Scientist: How does an antibody grip a mostly helical patch where charged and oily side chains sit side by side? The target is a hemolysin from Erwiniaceae, possibly just one domain of it.

Target sequence: MDKVYYLNKLRNCPSTDILDIVTSYMRKKLPGDDLSSFEGAYDHRKAELIMNETYSEVPSEVWRLVC

Starting antibody Fv: VH: QVELVQSGAEVKKPGESLKISCKGSGYNFTKVLIGWVRQAPGKGLEWMGIILLKNSKTRYSPSFQGQVTISADKSISTAYLQWSSLKASDTAMYYCARESTTRGSSYMDYWGQGTLVTVSS VL: DIALTQPASVSGSPGQSITISCTGTSSDIISSSYVSWYQQHPGKAPKLMIYEDSKRPSGVSNRFSGSKSGNTASLTISGLQAEDEADYYCSSRGRNSVDEVFGGGTKLTVL

A model of the two together, with the target as the first chain:
């Protein structure tokens, strides 16, 4: 599964606390080939929650604040 | 051309509050990151934190978290550094700088002239 | 726990080359992130000399070069001139951090 698939699932998380709980469970069952796409989606959704805004592509200045 | 102009030098007593400013011009404020850097007399540079002017989101150095407040007024392209209760150890030169970022890097390409803050009895 | 170590001072004569080192206290700080170098003359604001390990901003002399090997970054100044006498700071971020760290600074004296 690609990043967009996982991002759409993670967009149901309303907070970073819930995001971290949900992703900790998903990682235990994650196909190894999907790890990069999944972690990209996690990082993207975390940035959205911190900034209180959704992005199709996270801007570089946002990455400076959150990663 | 990018320019950062800081407010003038301050002489304060311990316990007083202070807010200093950094006004920018010559750039598009929607992507601007402003960092604050402290330099105590005769000492080196210390990164204090950063703010995105667009939405006032901040990140602080652990050494300065809870010690100062970084804020902004994007309508006048200005960032602020503020103390609620100054200490003598806050005596230093304070610089603002525009932080540029590219994939995985950051660097301070334009600096203000500095604001000297002196805190003494 | 992230720190960048620089020598306190270096010196050279006009026309010589000198190198200022910057080493991370953790073995992969500098190897996993970009390094910047800043020059500061007395009473003046710092000036960016090198970014992204080895790139020079417009207006910075090609006498200044940056390099990185393992956990050590280096600033080399060739053809040393009197106006190069200043303090020099390296800067980097730690792995998985957005926090900047400056080295302690190196005073360059031109004899």
């Amino acid at each position: 599964m690609d990043k967009v698939y996982y991002l759409n699932k993670l967009r149901n998380c309303p907070s970073t606390d819930i995001l971290d709980i949900v992703t900790s469970y998903m990682r235990k069952k994650l196909p190894g080939d999907d790890l990069s796409s999944f972690e990209g989606a996690y990082d993207h959704r975390k940035a959205e929650l911190i900034m209180n805004e959704t992005y199709s592509e996270v801007p570089s200045e946002v990455w400076r604040l959150v990663c | 051309q990018v320019e950062l102009v800081q407010s003038g030098a301050e002489v304060k007593k311990p316990g007083e509050s202070l807010k200093i400013s950094c006004k920018g011009s010559g750039y598009n404020f929607t992507k601007v990151l402003i960092g604050w850097v402290r330099q105590a007399p005769g000492k080196g540079l210390e990164w204090m934190g950063i703010i995105l002017l667009k939405n006032s989101k901040t990140r602080y150095s652990p050494s300065f978290q809870g010690q100062v407040t970084i804020s902004a007024d994007k309508s006048i392209s200005t960032a602020y550094l503020q103390w609620s209760s100054l200490k003598a150890s806050d005596t230093a030169m304070y610089y603002c700088a525009r932080e540029s970022t590219t994939r995985g890097s950051s660097y301070m390409d334009y600096w203000g002239q500095g604001t000297l803050v002196t805190v003494s009895s | 726990d992230i720190a960048l170590t620089q020598p306190a001072s270096v010196s050279g004569s006009p026309g010589q080359s000198i190198t200022i080192s910057c080493t991370g206290t953790s073995s992969d700080i500098i190897s996993s992130s970009y390094v910047s170098w800043y020059q500061q003359h007395p009473g003046k604001a710092p000036k960016l000399m090198i970014y992204e390990d080895s790139k020079r901003p417009s207006g910075v002399s090609n006498r200044f070069s940056g390099s990185k090997s393992g956990n050590t970054a280096s600033l080399t100044i060739s053809g040393l001139q009197a106006e190069d006498e200043a303090d020099y700071y390296c800067s980097s971020r730690g792995r998985n951090s957005v926090d900047e760290v400056f080295g302690g600074g190196t005073k360059l004296t031109v004899l």

Colleague: It has to cover nonpolar Met51 and Leu65 while accommodating charged Glu61 and Arg64. Unprefixed residues are the target's, while H: and L: mark the binder's heavy and light chains, each numbered sequentially. Every structure here is predicted, and every binding outcome is inferred from those structures rather than measured.

Scientist: At the start, H:Lys57 touches Met51 and hydrogen-bonds to Ile50's backbone, L:Arg93 lies against like-charged Arg64, and L:Val98 contacts Cys67 and bonds to Arg64 through its backbone. Does binding survive H:K57F + L:R93W + L:V98T intact?

Colleague: Yes, and it is predicted to improve, making this design the incumbent, our best so far. H:Phe57 covers Ile50, Met51 and Leu65, L:Trp93 rests against Arg64, and L:Thr98 keeps the backbone bond while reaching Leu65. H:Thr101 and H:Ser106 gain hydrogen bonds to Ser60 and Arg64, respectively. Broader nonpolar coverage may help, but no single substitution can take the credit.

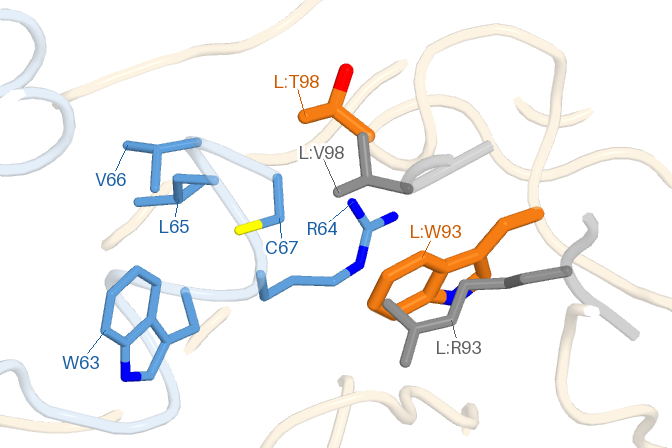
L:V98T and L:R93W beside target residues Trp63 to Cys67, with old side chains gray, new ones orange and the target blue. These views use one predicted model apiece and draw its polar contacts as dashes; a bond that most other predictions lack is treated as absent in the text.

Scientist: H:Gly104, in CDR-H3, has no stable target contact. Verdict on H:G104Y?

Colleague: Beneficial, by prediction, and it joins the incumbent. The tyrosine also makes no lasting contact, so the contacts don't explain the gain.

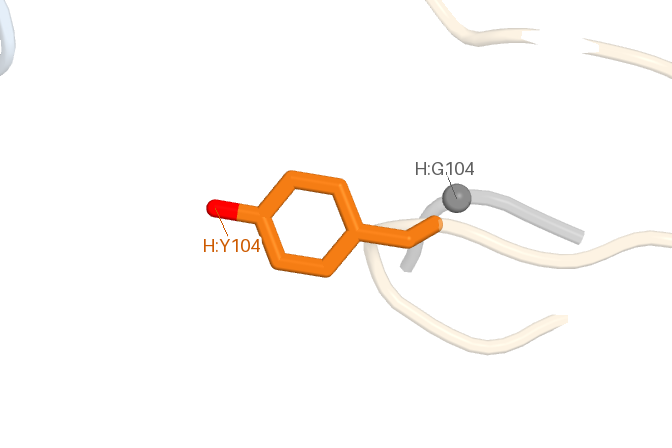
H:G104Y, with no target residue near enough to draw.

Scientist: L:Asp99, in CDR-L3, has no consistent target partner. Does the L:D99I design bind less or more avidly than the incumbent?

Colleague: About equally avidly in the predictions, so the incumbent stays. Isoleucine only grazes Arg64, suggesting a peripheral position.

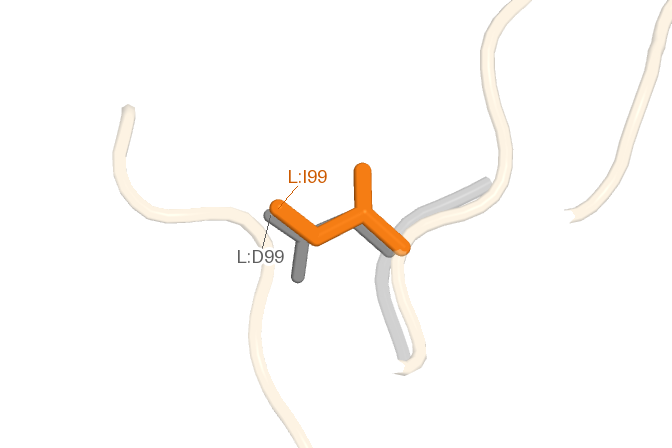
L:D99I, with no target residue close enough to show.

Scientist: L:Trp93 now lies against Trp63, Arg64 and Cys67. Is binding preserved, improved or reduced following L:W93K?

Colleague: Roughly preserved, as computed, and the incumbent keeps tryptophan. Lysine touches only Arg64, while H:Thr101 loses hydrogen bonds to Ser60 and Glu61. Apparently the ring is dispensable here, and a positive charge is tolerable.

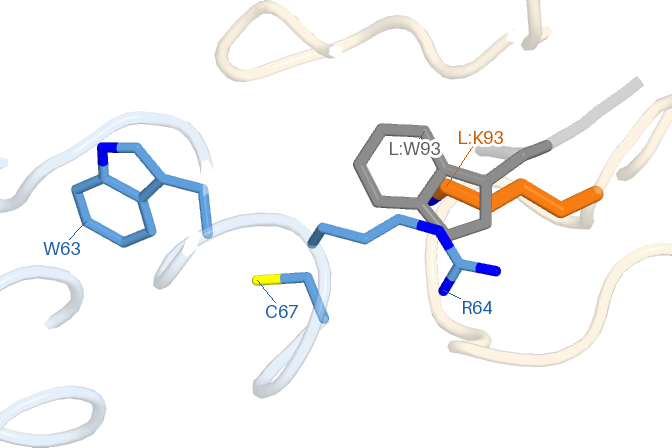
L:W93K with target Trp63, Arg64 and Cys67.

Scientist: H:Arg103, in CDR-H3, forms a salt bridge with Asp43 and leans on Trp63. Is the binder improved by H:R103L?

Colleague: It appears not; predicted binding worsens, so arginine stays. Leucine still meets Trp63, as L:Arg95 now does, but cannot pair with Asp43. Losing that pairing may be the cost in this design.

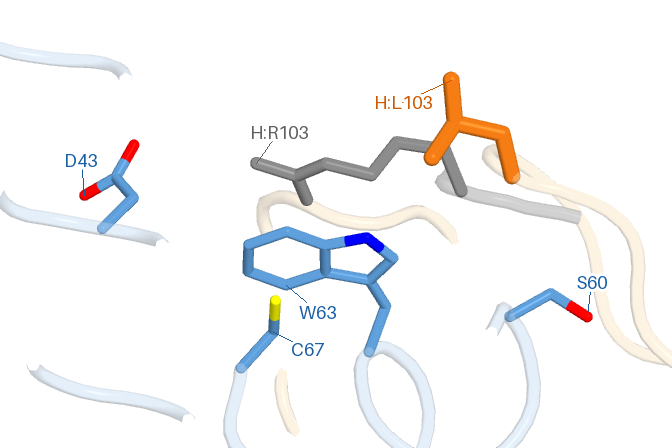
H:R103L with target Asp43, Ser60, Trp63 and Cys67.

Scientist: L:Gly94, in CDR-L3, makes no lasting target contact. Does binding survive L:G94L intact?

Colleague: Yes, and modelled binding improves, so this becomes the incumbent. Leucine has no stable contact either, and might act by shaping the loop. H:Arg59 now meets Leu65, while H:Ser106 sits less closely against Arg64. H:Arg103 loses its Asp43 bridge, so that pairing seems not to be essential.

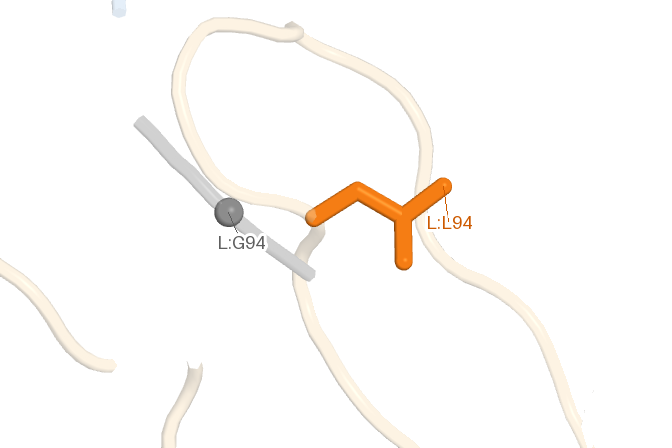
L:G94L, with no target residue within drawing range.

Scientist: H:Arg103 touches Trp63, L:Thr98 contacts Leu65 and bonds to Arg64 through its backbone, and L:Glu100 forms a salt bridge with Arg64. Verdict on H:R103M + L:T98W + L:E100Q?

Colleague: Strongly detrimental in the predictions, and none is kept. H:Met103 retains Trp63, and L:Trp98 keeps the backbone bond but trades Leu65 for Cys67. L:Gln100 only brushes Arg64, and H:Arg59 leaves Leu65. The lost bridge and reduced cover on Leu65 are both plausible causes.

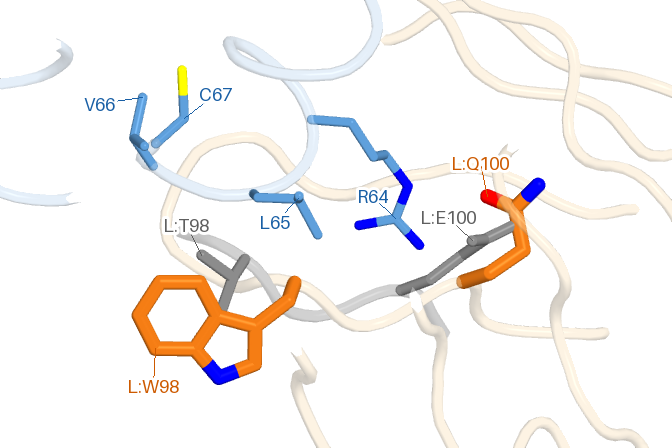
L:T98W and L:E100Q with target residues Arg64 to Cys67.

Scientist: H:Leu52, in CDR-H2, covers Glu61 and Leu65, L:Asn96 grazes Cys67, and L:Thr98 meets Arg64 and Leu65. Does H:L52N + L:N96D + L:T98E bind less or more avidly than the incumbent?

Colleague: Far less avidly, by prediction, so the incumbent stands. The binder cannot be placed reliably, leaving its new contacts unknown. Adding polarity and charge around oily Leu65 may be responsible.

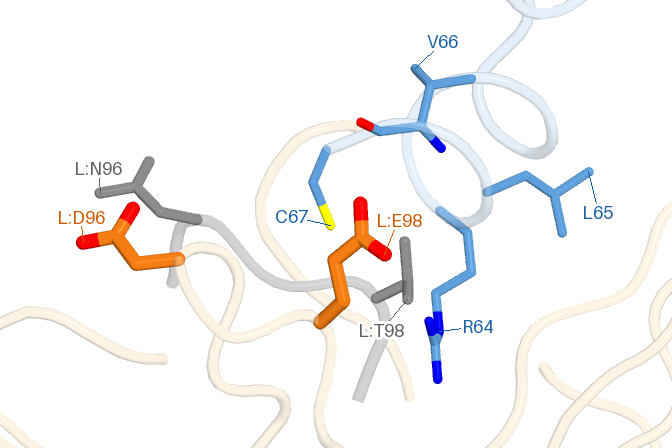
L:T98E and L:N96D with target residues Arg64 to Cys67.

Scientist: H:Glu99, in CDR-H3, also forms a salt bridge with Arg64. Is binding preserved, improved or reduced following H:E99D?

Colleague: Reduced, as modelled, so glutamate stays. Aspartate carries the same charge but is one methylene shorter and scarcely reaches Arg64, which suggests that length matters. Gains elsewhere, including the bridge from H:Arg103 to Asp43, don't compensate.

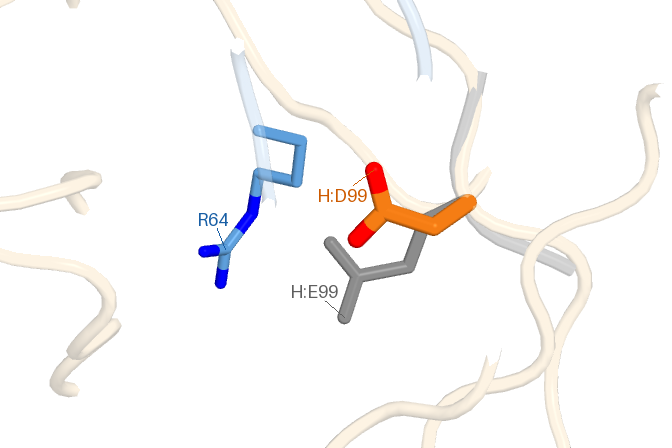
H:E99D with target Arg64.

Scientist: H:Lys31, in CDR-H1, touches Glu61, H:Ile50, in CDR-H2, touches Arg64, and L:Trp93 meets Trp63 and Arg64. Does binding survive H:K31H + H:I50D + L:W93D intact?

Colleague: No, predicted binding weakens sharply, and the incumbent remains. No dependable arrangement emerges. Acids near Arg64 sound attractive, but it already has glutamate partners, so these aspartates may crowd negative charges together while removing nonpolar cover.

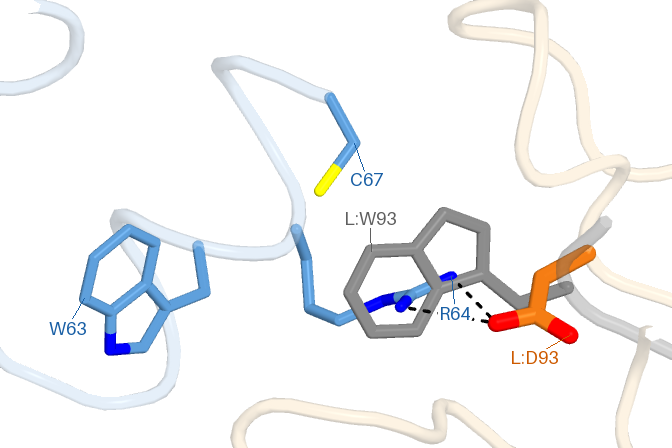
L:W93D with target Trp63, Arg64 and Cys67.

Scientist: H:Leu33, in CDR-H1, contacts Glu61, Arg64 and Leu65, while L:Ser97 skims Cys67 and L:Asp99 skims Arg64. Is the binder improved by H:L33H + L:S97I + L:D99Q?

Colleague: It appears not; computed binding worsens greatly, and nothing carries forward. The complex is too uncertain to read contacts from. Polar histidine may fit poorly in the leucine's central spot, though its effect isn't isolated.

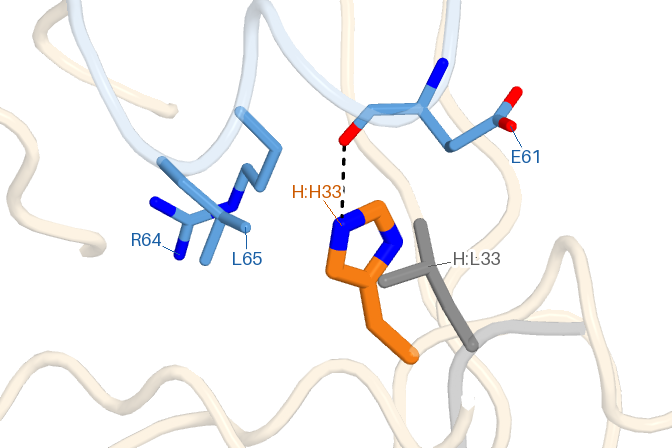
H:L33H with target Glu61, Arg64 and Leu65.

Scientist: H:Thr101, in CDR-H3, hydrogen-bonds to Ser60 and Glu61's backbone and touches Arg64. H:Arg103 meets Trp63, and L:Ser97 grazes Cys67. Verdict on H:T101K + H:R103W + L:S97I?

Colleague: Heavily detrimental, by prediction, so the incumbent holds. The binder finds no trustworthy placement. A long lysine probably cannot reproduce threonine's close hydrogen bonds, but the other bulky replacements may contribute.

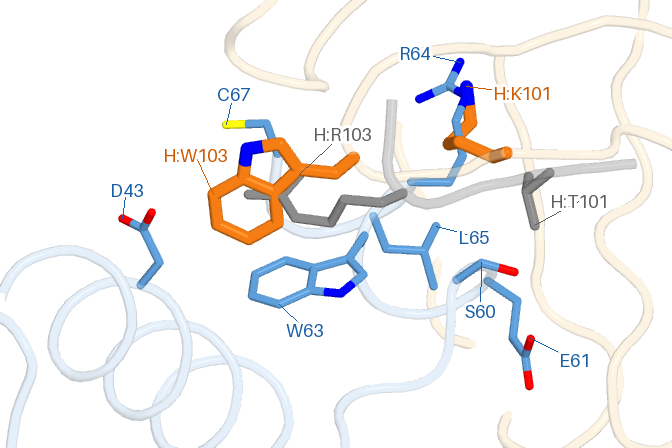
H:T101K and H:R103W laid onto the earlier design's pose, with target residues including Asp43, Ser60, Glu61 and Trp63.

Scientist: H:Phe57, in CDR-H2, covers Ile50, Met51 and Leu65, L:Asn96 brushes Cys67, and L:Thr98 meets Arg64 and Leu65. Does H:F57K + L:N96R + L:T98P bind less or more avidly than the incumbent?

Colleague: Much less avidly, as modelled, and the design is set aside. H:Lys57 bonds to Ile50's backbone and still touches Met51 and Leu65, while L:Arg96 finds no stable partner. L:Pro98 keeps the backbone bond but loses Leu65. Poorer nonpolar coverage or proline's rigidity could be to blame.

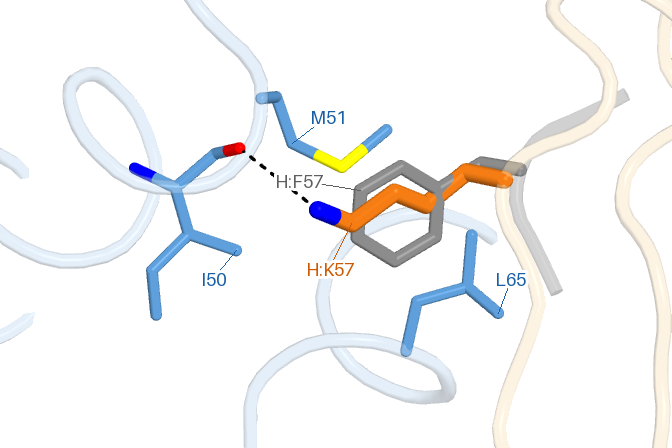
H:F57K with target Ile50, Met51 and Leu65.

Scientist: In the present incumbent, L:Asp99 lightly brushes Arg64. Is binding preserved, improved or reduced following L:D99I on this background?

Colleague: Approximately preserved in the predictions, so aspartate stays. Isoleucine makes similarly faint contact, suggesting that this charge contributes little.

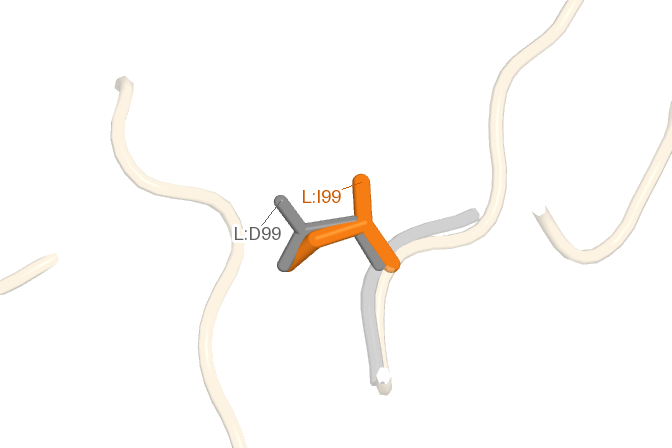
L:D99I, with no target residue near enough to appear.

Scientist: L:Tyr34, in CDR-L1, has no stable contact, L:Trp93 meets Trp63 and Arg64, and L:Thr98 meets Arg64 and Leu65. Is the binder improved by L:Y34F + L:W93R + L:T98S?

Colleague: It appears not; predicted binding worsens, and the incumbent stays. L:Phe34 remains unengaged, L:Arg93 loses Trp63 and sits near like-charged Arg64, and L:Ser98 loses Leu65. H:Arg59 also leaves Leu65, and H:Thr101 loses hydrogen bonds. Since lysine is tolerated in place of L:Trp93, repulsion alone is a doubtful explanation.

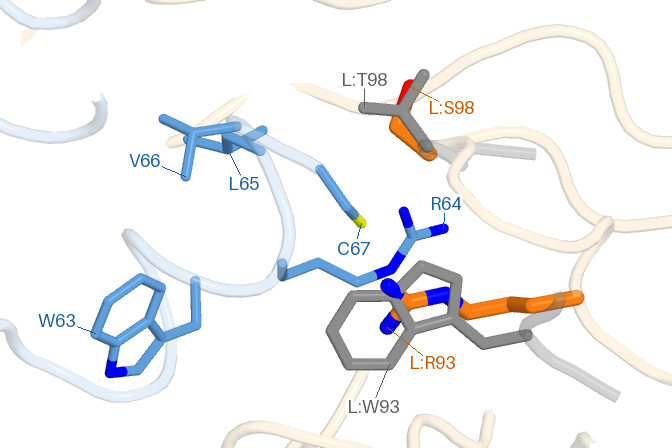
L:T98S and L:W93R with target residues Trp63 to Cys67.

Scientist: Which design comes out best overall?

Colleague: The one carrying H:K57F + H:G104Y + L:R93W + L:G94L + L:V98T. It is predicted to bind far better than the start, with a confidently modelled interface.

Final sequence: VH: QVELVQSGAEVKKPGESLKISCKGSGYNFTKVLIGWVRQAPGKGLEWMGIILLKNSFTRYSPSFQGQVTISADKSISTAYLQWSSLKASDTAMYYCARESTTRYSSYMDYWGQGTLVTVSS VL: DIALTQPASVSGSPGQSITISCTGTSSDIISSSYVSWYQQHPGKAPKLMIYEDSKRPSGVSNRFSGSKSGNTASLTISGLQAEDEADYYCSSWLRNSTDEVFGGGTKLTVL

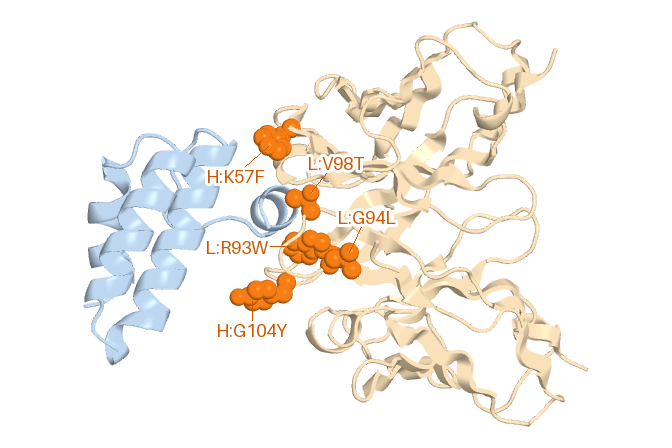
The whole final complex, with the target pale blue, the binder pale orange and side chains that differ from the start as orange spheres.

Scientist: So what does this target want from a binder?

Colleague: The predictions favor surrounding Arg64 with acids long enough to reach it, H:Glu99 and L:Glu100, and with nonpolar cover from H:Leu33, H:Ile50 and L:Trp93, though lysine can replace that tryptophan. They favor hydrophobic H:Leu52 and H:Phe57 over Leu65 and its neighbors, supported by H:Arg59 and L:Thr98, whose backbone also holds Arg64. Small, hydroxyl-bearing H:Thr101 suits Ser60 and Glu61, and H:Arg103 does better than leucine beside Trp63. H:Tyr104 and L:Leu94 are preferred to glycine despite lacking stable contacts.

The predictions argue against shortening H:Glu99. Less certainly, because those substitutions come in groups, they also disfavor neutralizing L:Glu100, crowding more acids around Arg64, enlarging H:Thr101, or making the cover over Leu65 more polar.